Scientist: The target is glutaredoxin from Muldoonvirus: MIKVYGLPKRVENCYACKRTRQVLDALGVEYKYHEIYEMAGVISWKPGMRAVMQEARAVHGHSSVPLVYSGDTYVGGLRKLLEHLESLGYDTDI

The starting nanobody, numbered sequentially along its chain, is: EVQLVESGGGLVQAGGSLRLSCVASGITVEDDLMAWYRQPPGNERDWVATIVNSVPDYADSVKGRFTVSRDNAKNTLYLQMNSLEPEDTATYYCWDSDNKIWGQGTLVTVSS

The two are predicted to dock like this:
Amino acid sequence: MIKVYGLPKRVENCYACKRTRQVLDALGVEYKYHEIYEMAGVISWKPGMRAVMQEARAVHGHSSVPLVYSGDTYVGGLRKLLEHLESLGYDTDI
Amino acid sequence: EVQLVESGGGLVQAGGSLRLSCVASGITVEDDLMAWYRQPPGNERDWVATIVNSVPDYADSVKGRFTVSRDNAKNTLYLQMNSLEPEDTATYYCWDSDNKIWGQGTLVTVSS
């Protein structure tokens, strides 16, 4: 199961987050998209997302979005996801 | 003793620039989810920009004109505002989601 952590979809300002979803959808790869904060009312962290982002920064040096895991295994951002998918035999040139 | 203090507001002509500062005291905001909001006269407080770690985001109305940034050494959040328009006239507020606090606001007036 691919896990993607990124900006709220409503905002649509993260090209890499949007492209990640587009590629996974087009390839039929199962994934879950976790929005790291919510926009309703004042901006606030979604439950557990502060901890996820802090751990990625502390353990992997990853401080951007998207943040991608395969199960519990750190993958990286968009470019590392494409490399990971190609290693599994997907054609990511789409 | 925990507070956010905005500064840098003022009167500026349309097309001009201003840089707002939000200085935090009593807390360290390095890892915090922070945002800028603005309240135009007689209107509700509207979201302007958000920043966490290396990840900024912007309302459509300010994209390409405003830049949010953070200087962790100074415990300060910035909003660089370029190509200002009369519609940008508002009181600008700093928000720290992690500590759930607002600044007092700084007034920006953009004249035509």

Colleague: All the structures and binding outcomes here are computed predictions, and none has been measured.

Scientist: What happens with serine in place of Ala35, in the binder's CDR1?

Colleague: The mutant is predicted to bind better. Either side chain only grazes the target's Ile43, so the gain may be indirect: elsewhere, the binder's Asp31, Tyr37 and Val55 gain packing against the target's Arg57, Val42 and Cys14, respectively. This becomes the parent sequence.

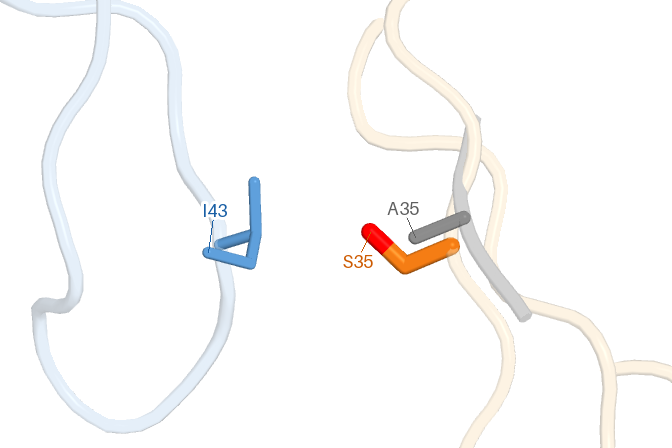
Serine (orange) in place of Ala35 (gray), beside the target's Ile43 (blue). Throughout, dashed lines are the polar contacts of just the one model drawn; the text counts only contacts that most of the models share.

Scientist: And valine in place of Ser97, in CDR3?

Colleague: Predicted affinity falls sharply. Serine hydrogen-bonds to the backbone of the target's Ile43. Valine rests against Ile43 and Ser44 but has no hydroxyl, and its packing apparently cannot make up for the bond.

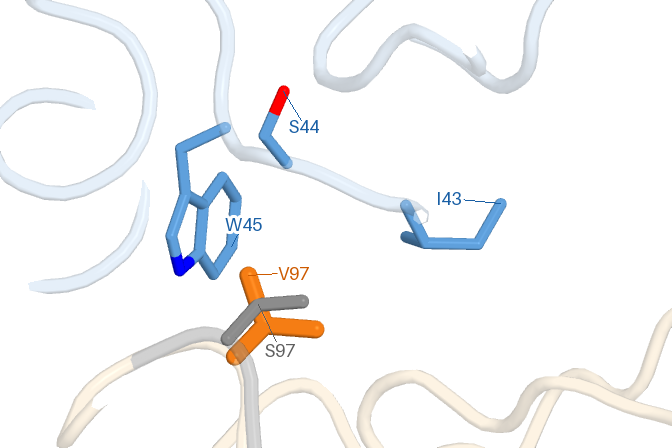
Valine in place of Ser97, with the target's Ile43, Ser44 and Trp45.

Scientist: What about a polar residue there, asparagine in place of Ser97?

Colleague: It is a poorer predicted binder. Asparagine contacts the target's Ser44 but misses the Ile43 backbone, and the binder's Trp95 loses its own hydrogen bond there. Length and geometry seem to matter as well as polarity.

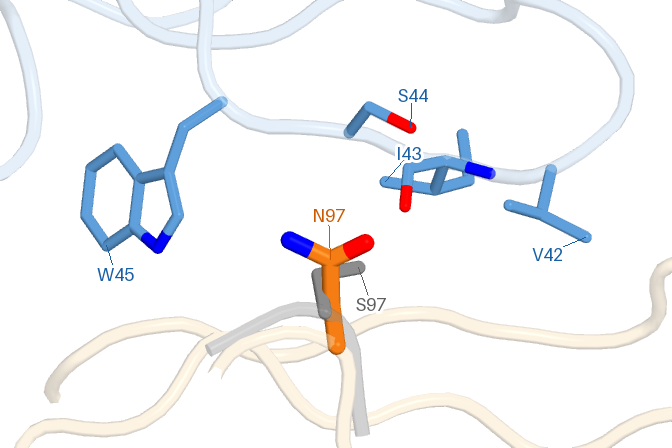
Asparagine in place of Ser97, with the target's Val42, Ile43, Ser44 and Trp45.

Scientist: Back in CDR1, what does tyrosine in place of Glu30 do?

Colleague: Predicted affinity is essentially unchanged. The salt bridge to the target's Arg57 goes, and tyrosine finds no lasting partner. That bridge looks dispensable, perhaps because the binder's Asp31 also pairs with Arg57. The parent sequence keeps Glu30.

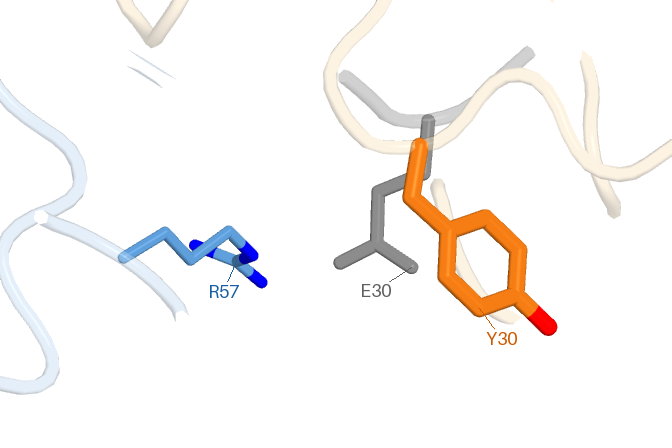
Tyrosine in place of Glu30, near the target's Arg57.

Scientist: Suppose we combine lysine in place of Pro56, in CDR2, with methionine in place of Ser97 and phenylalanine in place of Asp98, in CDR3.

Colleague: That mutant is much less likely to bind, by the model. Lysine keeps the backbone hydrogen bond to the target's Asn13. Methionine and phenylalanine add packing around the target's Trp45, but Ser97's bond to Ile43 disappears, along with Asp98's hydrogen bond to Trp45 and salt bridge to Arg50. CDR1 also loses its salt bridges to the target's Arg57. Trading polar pairings for bulk probably hurts, though no single replacement can be blamed.

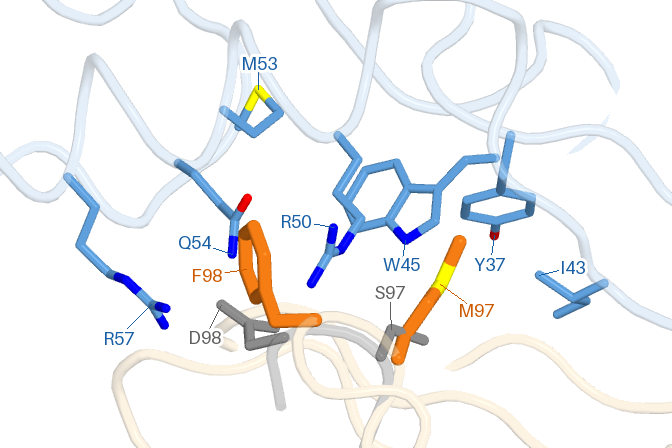
Phenylalanine in place of Asp98 and methionine in place of Ser97, with the old binder laid onto the new pose near the target's Ile43, Trp45 and Arg50.

Scientist: How does phenylalanine in place of Thr50, in CDR2, fare?

Colleague: The predicted effect is strongly negative. Threonine sits against the target's Tyr37, whereas with phenylalanine the model cannot place the binder reliably. The ring may be too large for that space.

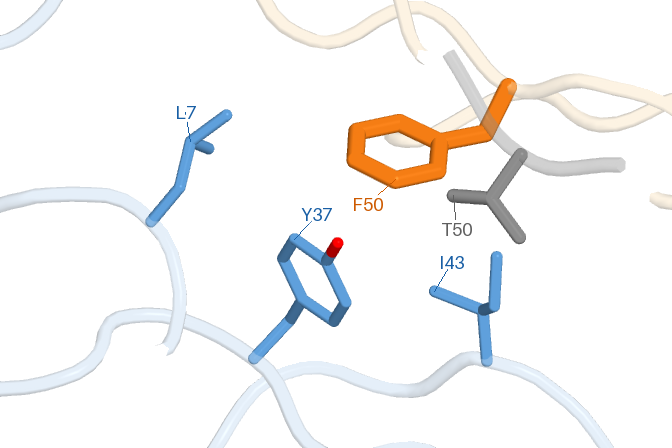
Phenylalanine in place of Thr50, with the target's Leu7, Tyr37 and Ile43.

Scientist: And arginine in place of Asn53, also in CDR2?

Colleague: It is predicted to bind far worse. Asparagine lies against the target's Ser64. With arginine the binder docks differently, and the new side chain pairs with the target's Glu55 and touches Tyr69 and Asp72. A long, positive side chain seems ill suited to the original site.

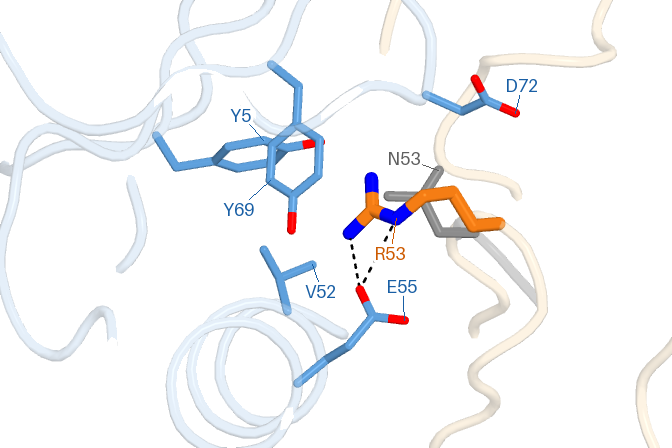
Arginine in place of Asn53, with the old binder laid onto the new pose near the target's Glu55, Tyr69 and Asp72.

Scientist: What if CDR1 has arginine in place of Asp31?

Colleague: Predicted affinity falls. Aspartate forms a salt bridge with the target's Arg57. Arginine still touches that residue but brings positive charge beside positive charge, so repulsion is the likely cost.

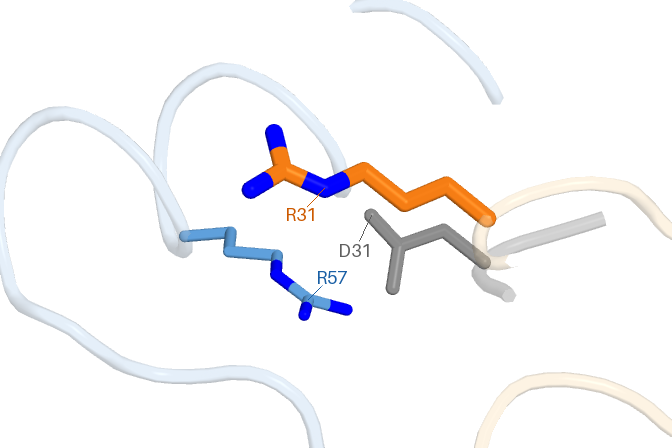
Arginine in place of Asp31, next to the target's Arg57.

Scientist: In CDR2, what about glycine in place of Pro56, leucine in place of Asp57 and leucine in place of Tyr58, together?

Colleague: This is a much poorer predicted binder. In the parent sequence, Pro56's backbone bonds to the target's Asn13, Tyr58 brushes it, and Asp57 pairs with Arg10 while touching Val11. The mutant has no dependable docked structure, so its contacts cannot show which replacement matters.

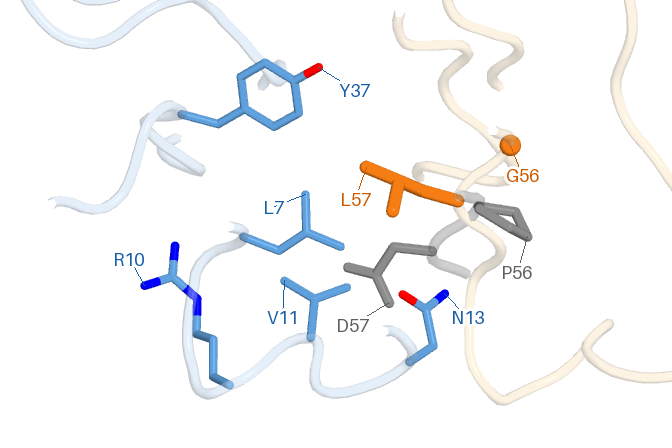
Leucine in place of Asp57 and glycine in place of Pro56, near the target's Arg10, Val11 and Asn13.

Scientist: And leucine in place of Asp57 alone?

Colleague: The predicted effect is again strongly negative, with no trustworthy docking. This replacement is enough to do the damage. Leucine cannot pair with the target's Arg10, and its branched, greasy side chain may fit badly there; this mutant alone cannot separate those explanations.

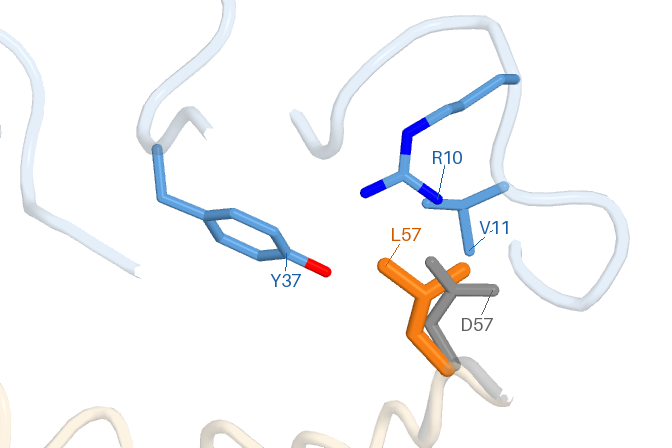
Leucine in place of Asp57, laid onto the earlier design's pose beside the target's Arg10, Val11 and Tyr37.

Scientist: What does alanine in place of Pro56 do?

Colleague: The mutant is about as likely to bind as the parent sequence, by the model. The hydrogen bond to the target's Asn13 survives, as it comes from the backbone. The proline ring seems unnecessary, but with nothing gained, it stays.

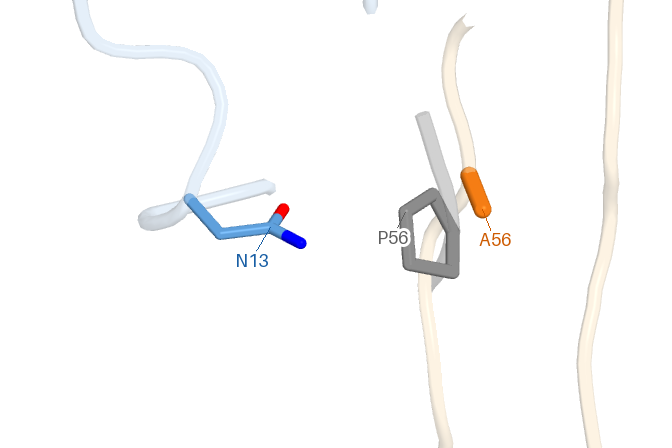
Alanine in place of Pro56, beside the target's Asn13.

Scientist: How about glycine in place of Asp57?

Colleague: Predicted affinity rises. The salt bridge to the target's Arg10 is gone, and glycine only skims Val11, Asn13 and Tyr37. Meanwhile the binder's Asn53 gains hydrogen bonds to the target's Arg57 and Ser63 backbone. Extra room or flexibility may let CDR2 settle, which suggests leucine's problem is its bulk more than the missing charge. Gly57 joins Ser35 in the parent sequence.

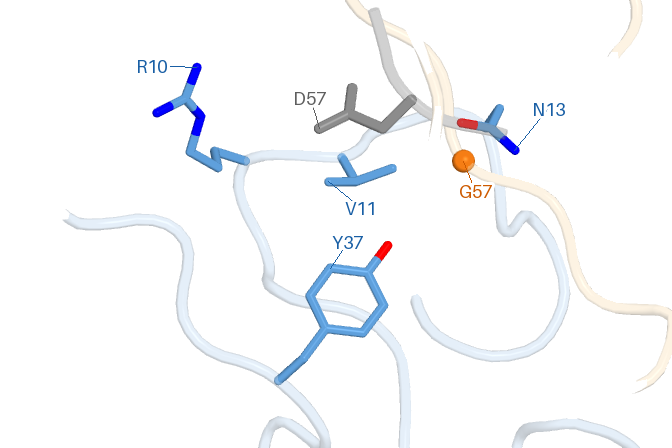
Glycine in place of Asp57, with the target's Arg10, Val11, Asn13 and Tyr37.

Scientist: Still in CDR2, what comes of tyrosine in place of Asn53, glycine in place of Ser54 and isoleucine in place of Val55?

Colleague: The predicted effect is positive. Tyrosine gives up asparagine's hydrogen bonds but spreads across the target's Ile36, Met53, Ser63, Ser64 and Val65. Isoleucine keeps valine's contact with Leu7 and shifts from Ser64 and Val65 to Asn13 and Cys14. Position 54 has no stable contact either way. Broader packing may explain the gain, though the credit belongs to the set, and all three enter the parent sequence.

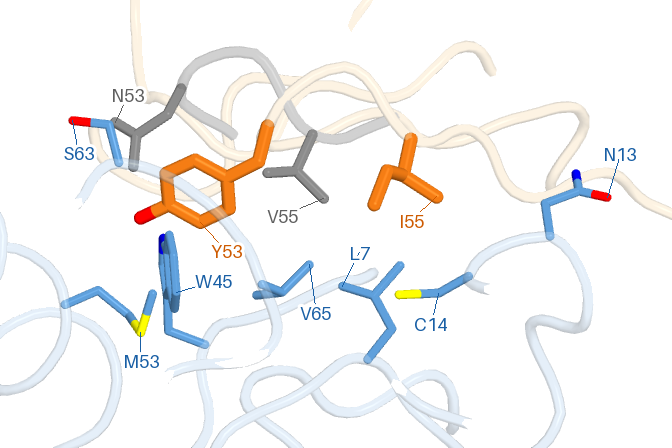
Tyrosine in place of Asn53 and isoleucine in place of Val55, with the target's Leu7, Asn13, Cys14, Met53, Ser63 and Val65.

Scientist: Then what about threonine in place of Ile55?

Colleague: That mutant is predicted to bind worse. Threonine touches the target's Leu7 and Val65 but no longer reaches Asn13 or Cys14, and the binder's Tyr53 loses contact with Ser64 and Val65. A larger, nonpolar side chain seems to fill this spot better.

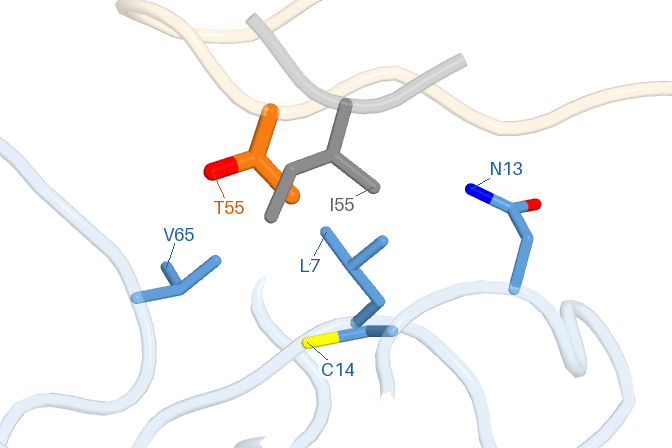
Threonine in place of Ile55, with the target's Leu7, Asn13, Cys14 and Val65.

Scientist: And proline in place of Leu33, in CDR1?

Colleague: Predicted affinity falls steeply. Leucine nestles among the target's Tyr37, Ile43, Ser44 and Trp45, while proline leaves the model without a convincing complex. It probably both removes central packing and distorts the binder's backbone.

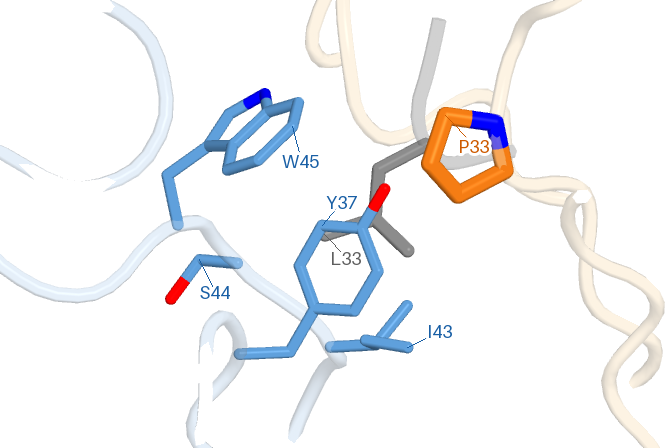
Proline in place of Leu33, with the target's Tyr37, Ile43, Ser44 and Trp45.

Scientist: What happens with glutamine in place of Tyr53?

Colleague: It is less likely to bind, by the model. Glutamine bonds to the backbone of the target's Met53 and touches Arg57, but gives up the ring's contacts with Ile36 and Ser63 through Val65. The binder's Ile55 also slips away from Asn13 and Cys14. The new bond apparently cannot repay the lost packing.

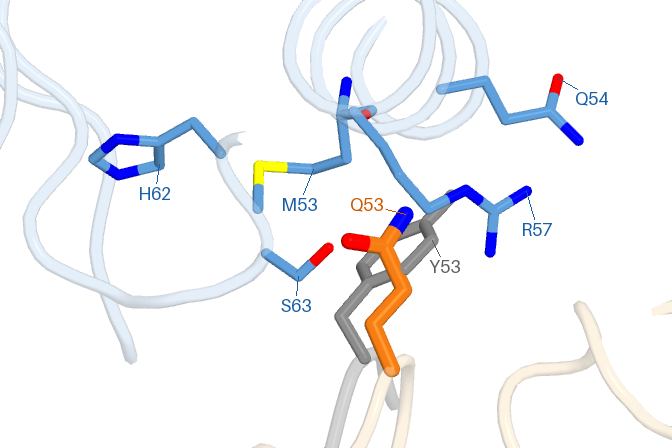
Glutamine in place of Tyr53, with the old binder laid onto the new pose near the target's Met53, Arg57 and Ser63.

Scientist: Suppose CDR2 has valine in place of Thr50 and phenylalanine in place of Tyr58, while CDR3 has leucine in place of Ser97.

Colleague: The mutant is a far poorer predicted binder. Valine moves from the target's Tyr37 to Ile43, and phenylalanine, like tyrosine, hardly meets Asn13. Leucine trades serine's hydrogen bond to Ile43 for packing, and the binder's Leu33 loses much of its contact. That fits the other losses at position 97, without isolating the cause.

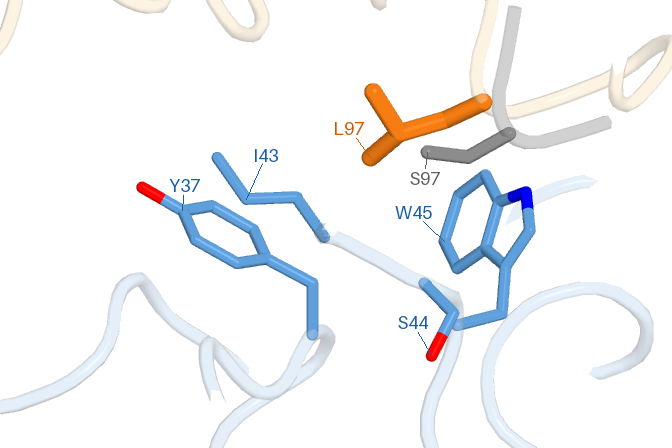
Leucine in place of Ser97, with the target's Tyr37, Ile43, Ser44 and Trp45.

Scientist: How does leucine in place of Tyr53 fare?

Colleague: It is predicted to bind much worse. Leucine contacts the target's Met53 and Arg57 but not Ile36 or Ser63 through Val65, and the binder's Ile55 again leaves Asn13 and Cys14. Being hydrophobic is apparently not enough; tyrosine's reach and flat shape seem to count.

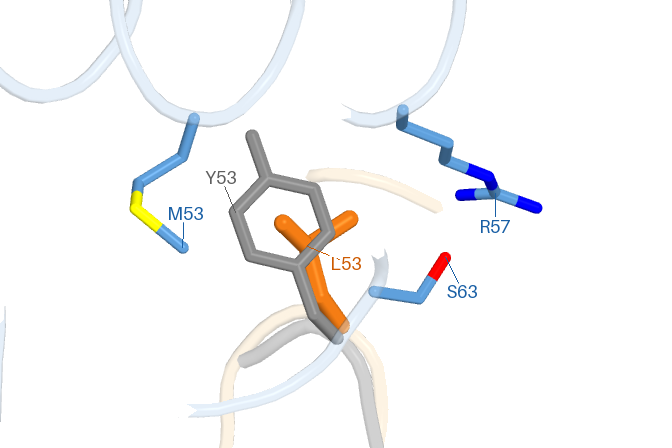
Leucine in place of Tyr53, with the old binder laid onto the new pose near the target's Met53, Arg57 and Ser63.

Scientist: And isoleucine in place of Thr50?

Colleague: The predicted effect is negative. Isoleucine keeps contact with the target's Tyr37 and adds Ile43, but the binder's framework Tyr37 loses its packing with Ile43, and its Val52 loses the target's Trp45. As with phenylalanine, extra bulk may crowd the interface.

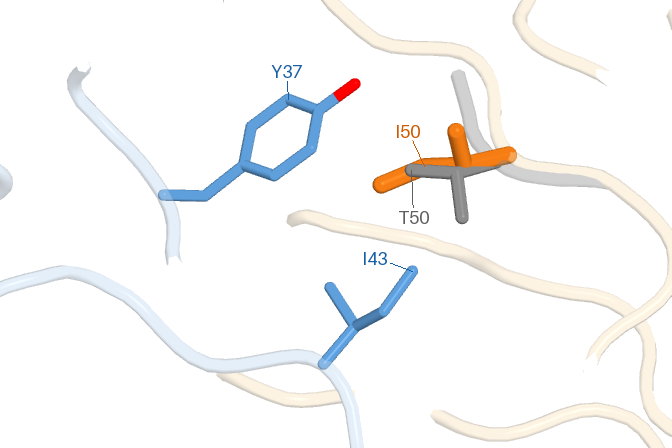
Isoleucine in place of Thr50, with the target's Tyr37 and Ile43.

Scientist: Which design comes out best overall?

Colleague: The one carrying Ser35, Tyr53, Gly54, Ile55 and Gly57. It is predicted to bind far better than the start, with a confidently modelled interface: EVQLVESGGGLVQAGGSLRLSCVASGITVEDDLMSWYRQPPGNERDWVATIVYGIPGYADSVKGRFTVSRDNAKNTLYLQMNSLEPEDTATYYCWDSDNKIWGQGTLVTVSS

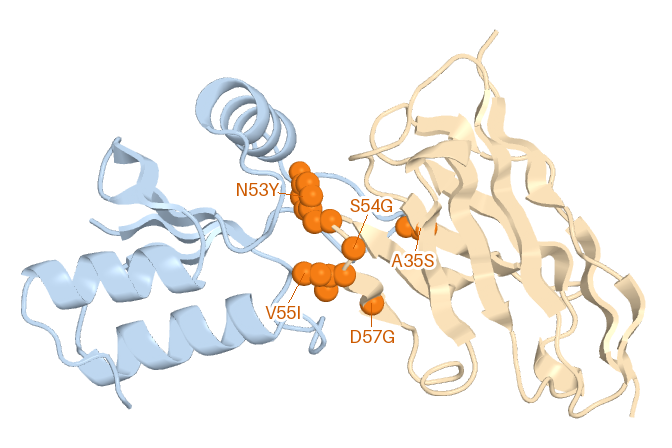
The whole final complex, with the target pale blue, the binder pale orange and side chains that differ from the start as orange spheres.

Scientist: So what does this target want from a binder?

Colleague: The predictions favor nonpolar packing around the target's Val42 to Trp45 loop, supplied by the binder's Leu33, Tyr37, Trp47, Val52, Trp95 and Trp102. They also favor small, polar Ser97 bonding to that loop's backbone. In CDR2, they favor an aromatic tyrosine at 53, nonpolar isoleucine at 55, compact threonine at 50 and glycine at 57, with serine at 35 in CDR1.

The binder's Asp31 and Asp98 complement the target's Arg57 and Arg50, although Asp98 is never changed alone. Positions 30 and 56 look more tolerant. The predictions argue against positive charge at 31 or 53, glutamine or leucine for the tyrosine at 53, proline at 33, and added bulk at 50, 57 or 97.